Engineer: The surface this binder covers is a mostly helical face of TusA, a sulfur carrier protein from Gammaproteobacteria, where nonpolar side chains lie among charged ones. The design is a 79-residue minibinder.

The target sequence is: MLIEADAELDARGLFCPEPVMMLHTKVRELAAGEVLKVSATDPSTQRDIPKFCTFLEHQLLDSSEEDGTYTYFIRKKL

The starting binder is: PSHLLAPPGEPESAREFRDDLVRDFRRELARYAGPGEARRLARVLRRLSARAALEIMSEFVGSPRAAIRRIREIRRELQ

The predicted pose of the binder on its target:
Amino acid sequence: MLIEADAELDARGLFCPEPVMMLHTKVRELAAGEVLKVSATDPSTQRDIPKFCTFLEHQLLDSSEEDGTYTYFIRKKL
Amino acid sequence: PSHLLAPPGEPESAREFRDDLVRDFRRELARYAGPGEARRLARVLRRLSARAALEIMSEFVGSPRAAIRRIREIRRELQ
């Protein structure tokens, strides 16, 4: 099932903590309930992005990996 | 800056999230302030709420020197 995103953030090639810092800035630009697609290549995002979502009460809708790219779909807190 | 400090009831998960980010952020700080000062600045961030630490670290991406100056100001006010 495909998840439709309202915005995208490309954090490929960046290393911790930059993907999370950019993610936070980008989510602040969204309206409540909008969905952000995040692409990253740093494996530490598998730890950090779920924790970010839990901490800020955003919803992690999906997390996947293909060919060294991690893709996350995050819904901004209502 | 007492409103920036970690509250007594802050969940351990929030502290872990902050500490994980600060650990990696310290390397970036060292590029601008050297390793000794980076350690001291990171120690300040670990005293802050996870929310406040995240906000300050996020400012670094666009304004490294301003973010460092803000951490130094917080350190001074905590003394």

How is each mutant judged?

Analyst: Against the baseline, meaning the best design so far. Every effect reflects how a predicted interface is rated, so structures and outcomes alike are computed rather than measured. All substitutions are in the binder, which meets the target through helices 1 and 3.

Engineer: In helix 1, F17 rests against target V20, K51, F52 and F55. Does F17Y improve predicted binding over the baseline?

Analyst: No, predicted binding declines. Tyrosine keeps the other partners but loses target V20, and helix 3 adds contacts of its own. The hydroxyl probably suits this largely nonpolar spot poorly.

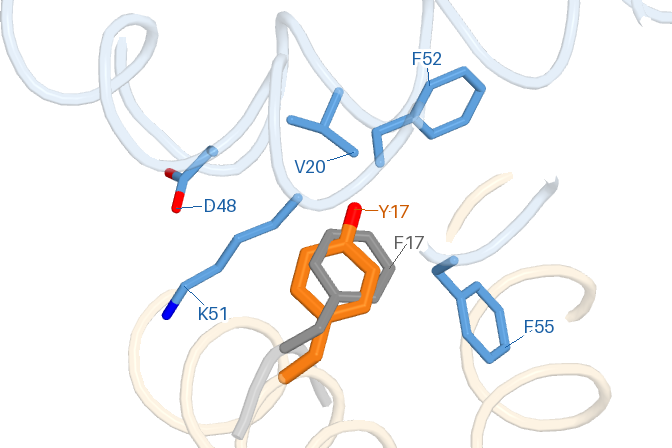
F17Y beside target V20, K51, F52 and F55, with the old side chain gray, the new one orange and target residues blue. In every panel, a dashed line is a polar contact in that particular model; the description keeps to bonds found in a majority of the models.

Engineer: F25, in the same helix, touches target P17. Is F25L harmful or helpful?

Analyst: Harmful, according to the prediction. Leucine reaches both P17 and M21 on the target, so lost partners don't explain it. A flat aromatic ring may simply fit better against proline.

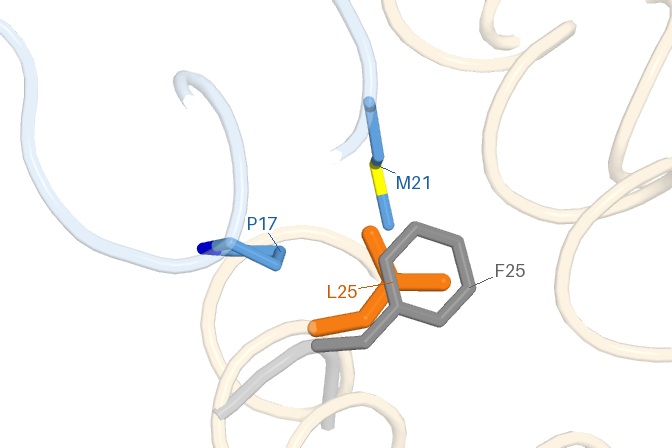
F25L with target P17 and M21.

Engineer: In helix 3, L54 sits among target M21, H24 and F52. Is L54T an upgrade or a downgrade?

Analyst: A large predicted downgrade, and the binder can no longer be placed reliably. Threonine is shorter and more polar, and likely leaves a hydrophobic space unfilled.

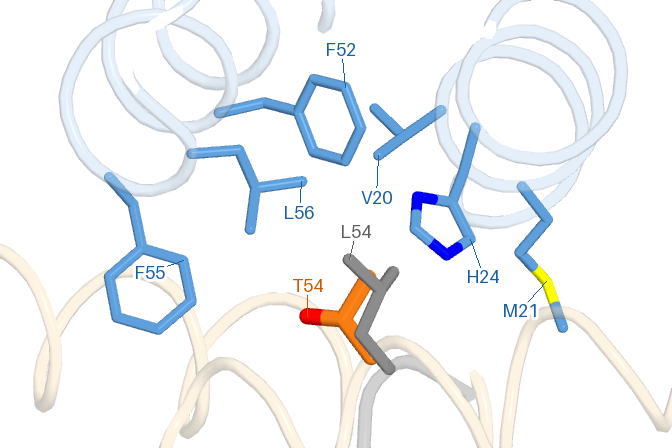
L54T amid target M21, H24, F52 and their neighbours.

Engineer: L54K puts a longer side chain into that same cluster. Does modelled binding improve?

Analyst: No, modelled binding falls sharply, again with no dependable arrangement of the complex. Burying a charge is costly, and together the two mutants suggest this position needs nonpolar bulk.

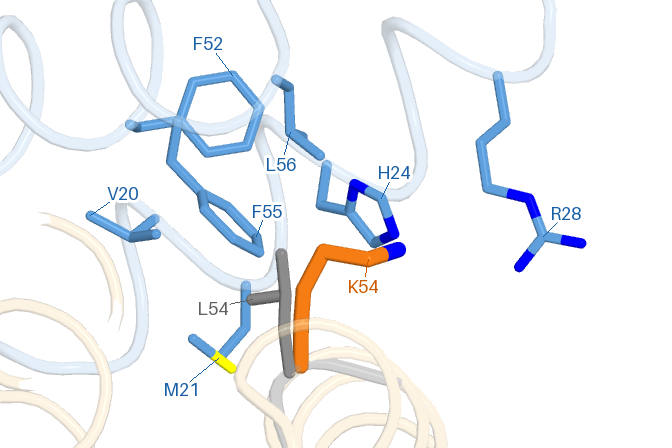
L54K laid onto the earlier pose, near target M21, H24, R28 and F52.

Engineer: D20 in helix 1 forms a salt bridge with target K51 but lies near the like charge of target D48. Does D20Y help or harm?

Analyst: It is predicted to harm. Tyrosine touches target C16, R47 and D48 and hydrogen-bonds to R47. However, the salt bridge goes and binder F17 loses target F55, which may outweigh those gains.

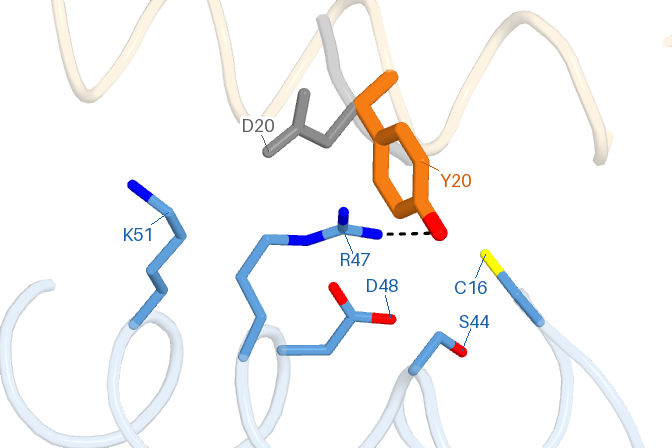
D20Y with target C16, R47, D48 and K51.

Engineer: R51 in helix 3 leans on target L56. Is R51I a step up or down?

Analyst: Neither; the prediction is a sideways move, so arginine stays. Isoleucine only grazes target F55. New contacts elsewhere, including binder L21 against target P17, perhaps compensate.

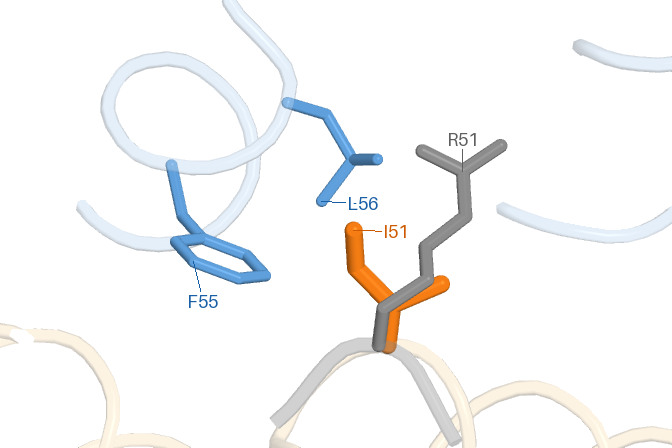
R51I beside target F55 and L56.

Engineer: S58 in helix 3 just brushes target M21, H24 and T25. Compared with the baseline, is S58T expected to bind better?

Analyst: Yes, predicted binding improves, and this mutant becomes the baseline. Threonine settles against target H24, while binder L54 trades target F52 for F55. The added methyl group plausibly fills a small gap while preserving the hydroxyl.

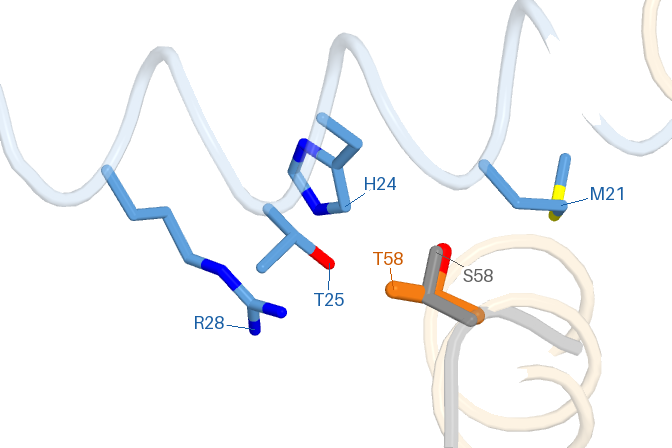
S58T with target M21, H24, T25 and R28.

Engineer: Binder F17 now contacts target K51, F52 and F55. E55, in helix 3, hydrogen-bonds to target H24 and pairs with target R28. Are F17D and E55D together harmful or helpful?

Analyst: Very harmful in the prediction, which finds no trustworthy placement. Swapping an aromatic ring for a charge is a likely cause, but the shorter acid at 55 could also fall short of its partners. Their effects can't be separated.

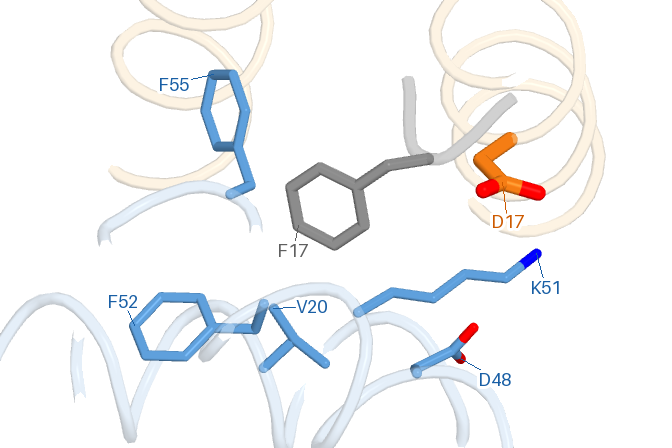
F17D laid onto the earlier pose, near target D48, K51, F52 and F55.

Engineer: In helix 1, A14 touches target F55. D24 touches target C16 and forms a salt bridge with target R47, close to target D48. Is A14D with D24G an upgrade or a downgrade?

Analyst: A predicted upgrade, and both enter the baseline. D14 still meets target F55, while G24 hardly reaches target C16 and P17. Removing an acid near target D48 may ease repulsion, and the new acid may suit target K51, but neither substitution can be credited alone.

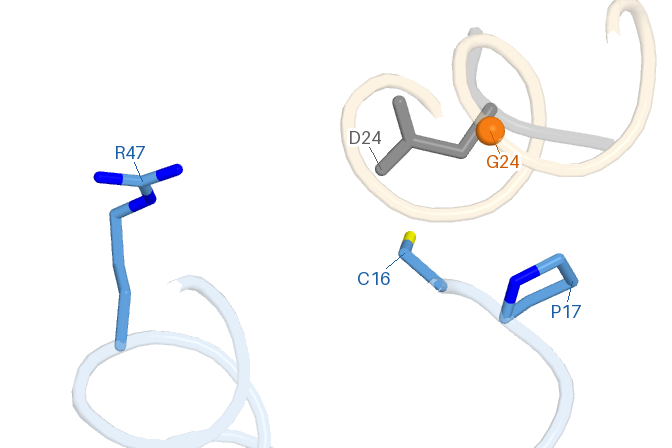
D24G beside target C16, P17 and R47.

Engineer: V61 in helix 3 lies against target M21. Does V61L improve computed binding?

Analyst: No, computed binding drops steeply. Leucine meets target H24 instead, and the binder shifts. Helix 1 gains polar links to target K51 and R47, but its F25 leaves target P17. The longer side chain may disturb how both helices sit.

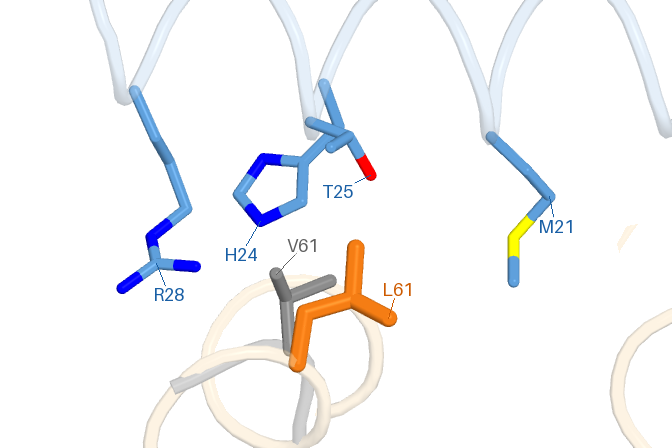
V61L near target M21 and H24, with the old binder laid onto the new pose.

Engineer: M57 in helix 3 also contacts target M21. Is M57I harmful or helpful?

Analyst: Harmful, as modelled. Isoleucine scarcely reaches that methionine, and helix 1 rearranges its contacts, with F25 again losing target P17. The reach and flexibility of an unbranched side chain probably matter here.

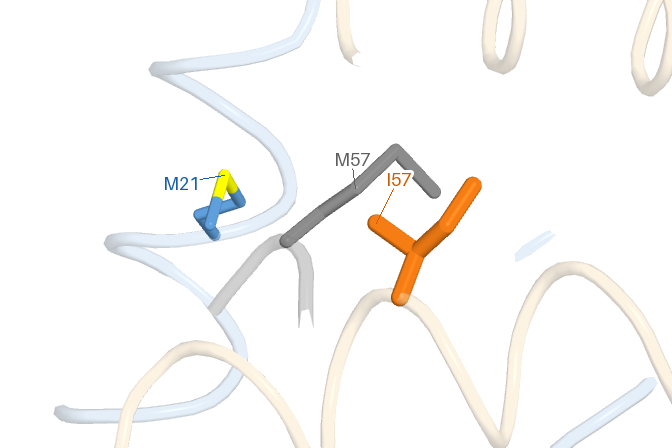
M57I with target M21.

Engineer: G62 in helix 3 has no consistent target contact. Is G62D an upgrade or a downgrade?

Analyst: An upgrade in the prediction, so it joins the baseline. Aspartate lies against target H24 and R28, hydrogen-bonding to the first and forming a salt bridge with the second. Binder S13 and D14 also engage target K51, but they do so in V61L and M57I too, so the new local links are the likelier explanation.

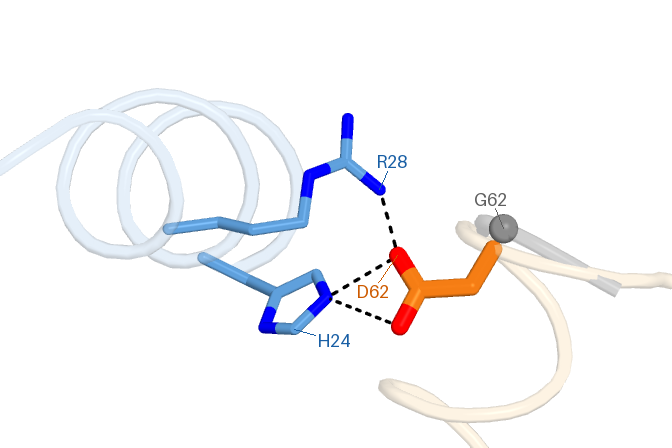
G62D near target H24 and R28, with the old binder laid onto the new pose.

Engineer: Binder T58 now rests on target H24 and makes a backbone hydrogen bond to it. Does the reversal T58S improve predicted binding?

Analyst: No, predicted binding declines greatly. Serine still touches the histidine, but the backbone bond disappears and binder D62 loses its hold on that residue. Threonine's methyl group may help align this whole network.

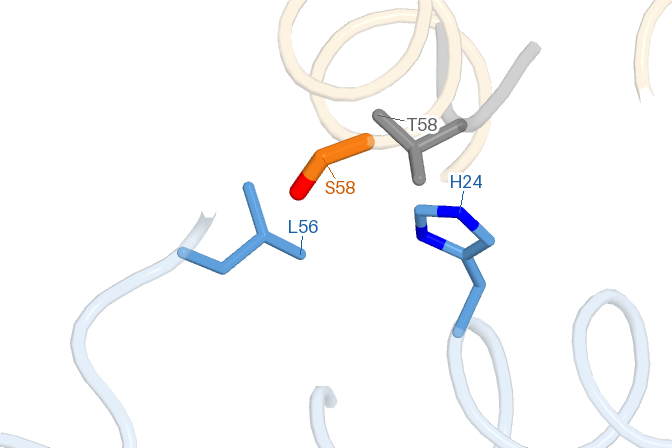
T58S beside target H24 and L56.

Engineer: L21 in helix 1 currently contacts target P17. Does L21E help or harm?

Analyst: The predicted harm is large. The binder adopts a different pose, with glutamate hydrogen-bonding to target H24 and pairing with target K51. A charge is probably unwelcome at the original nonpolar site, and attractive contacts in another pose need not make up for that.

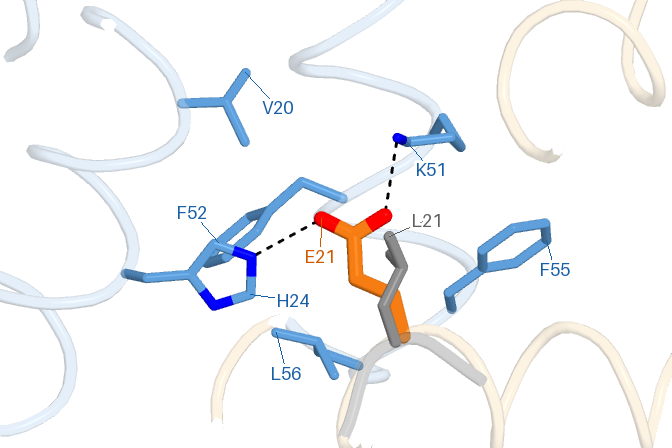
L21E near target H24, K51 and F52, with the old binder laid onto the new pose.

Engineer: E16 in helix 1 only skims target R47. Is E16D a step up or down?

Analyst: Neither; predicted binding is about level, and the baseline keeps glutamate. Aspartate is just as marginal a partner for that arginine, which suggests the acid's length matters little here.

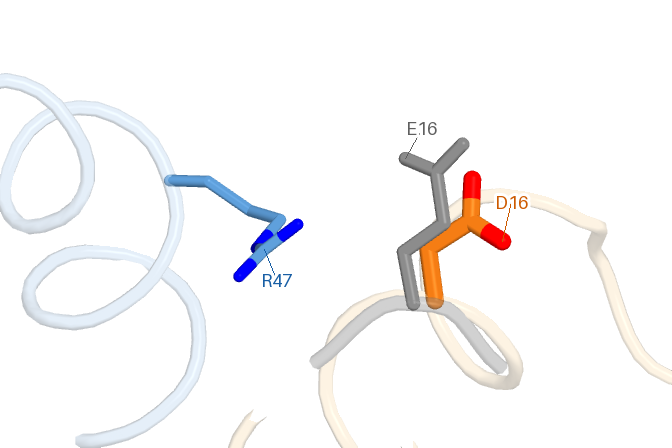
E16D with target R47.

Engineer: Binder V61 now touches both M21 and H24 on the target. Is V61P expected to bind better?

Analyst: No, it is expected to bind far worse. Proline keeps only target M21, and binder T58 and D62 both lose their hydrogen bonds to target H24. Lacking a backbone amide hydrogen, proline may distort this part of helix 3.

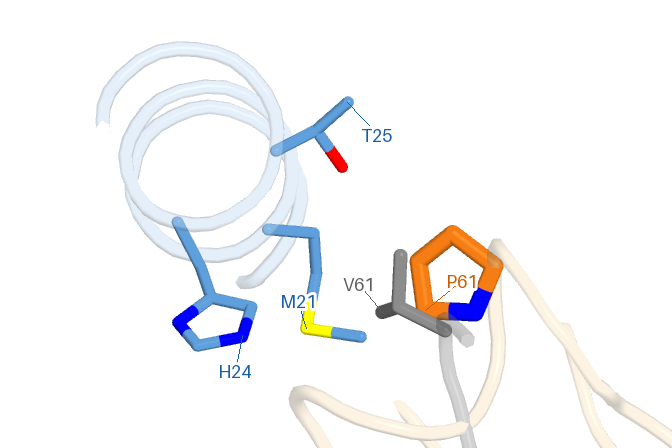
V61P beside target M21, H24 and T25.

Engineer: S13 in helix 1 hydrogen-bonds to target K51. Is S13Q harmful or helpful?

Analyst: Neither, by the prediction, so serine remains. Glutamine makes only glancing contact with target R47 and K51. The hydrogen bond seems dispensable, perhaps because binder D14 already pairs with that lysine.

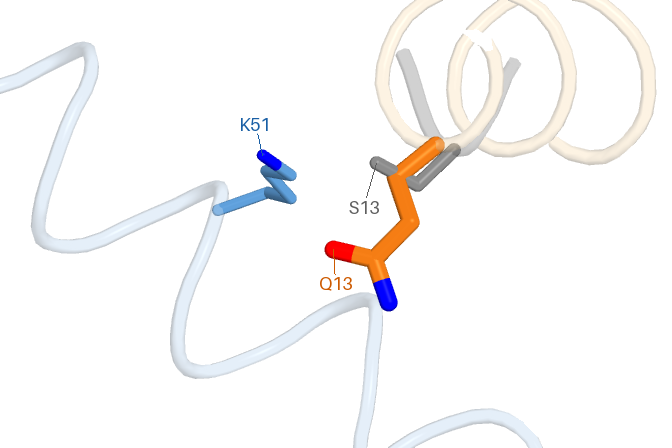
S13Q with target K51.

Engineer: T58N changes the helix 3 threonine that rests on target H24 and bonds to it through the backbone. An upgrade or a downgrade?

Analyst: A steep downgrade, as computed. Asparagine hydrogen-bonds to target H24 and also reaches target L56, yet binder D62 loses H24 and binder V61 loses target M21. As with serine, the cost seems to fall on neighbours that threonine's shape supports.

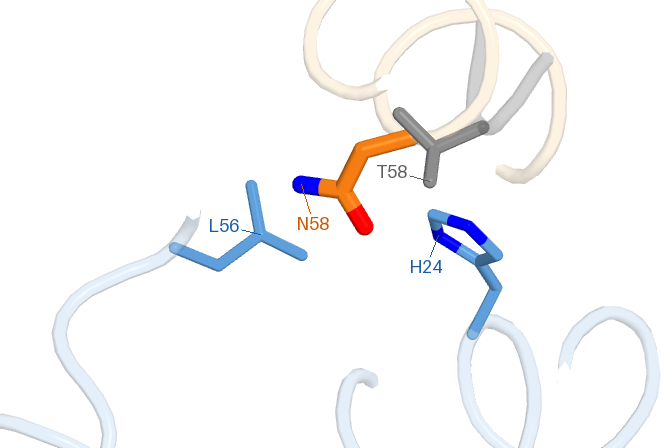
T58N beside target H24 and L56.

Engineer: V61Y puts a ring where the binder's valine meets target M21 and H24. Does predicted binding improve on the baseline?

Analyst: No, predicted binding is much poorer. Tyrosine retains target M21, but neither it nor binder D62 nestles against target H24. Taken with leucine and proline, this suggests a site fitted to valine's compact, branched shape.

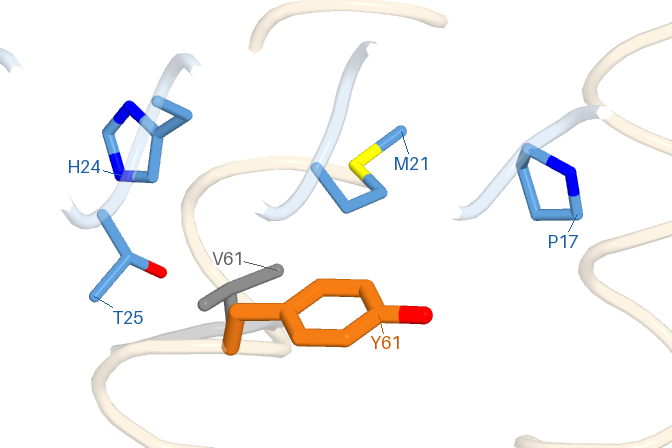
V61Y with target P17, M21, H24 and T25.

Engineer: Which design is best overall?

Analyst: The one carrying A14D, D24G, S58T and G62D. It is predicted to bind far better than the starting design, and its interface is modelled with confidence.

Its sequence is: PSHLLAPPGEPESDREFRDDLVRGFRRELARYAGPGEARRLARVLRRLSARAALEIMTEFVDSPRAAIRRIREIRRELQ

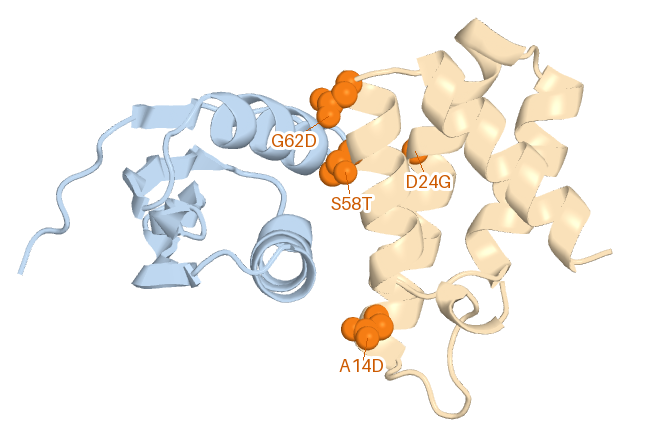
The whole final complex, with the target pale blue, the binder pale orange and side chains that differ from the start as orange spheres.

Engineer: What does this target want from a binder?

Analyst: The predictions favor a nonpolar centre with matched charges on either side. In the centre, binder F17 lies against target D48, K51 and F55, binder L54 against target F52, F55 and L56, and binder L21 against target P17. Phenylalanine at binder position 25 and methionine at 57 also fare better than the aliphatic alternatives tried.

Around target H24, they favor a closely fitted trio on the binder: threonine at 58, valine at 61 and an aspartate at 62 that also pairs with target R28. On the other side, binder D14 and D20 pair with target K51 and R47 respectively, though D14 is supported only in combination with G24. Binder positions 13, 16 and 51 each tolerate the one substitution tried.

They argue against added polarity at binder positions 17, 21 and 54, trading the acid at 20 for tyrosine, and reshaping 58 or 61, even conservatively. A new contact appears most useful when it leaves the neighbouring side chains well seated.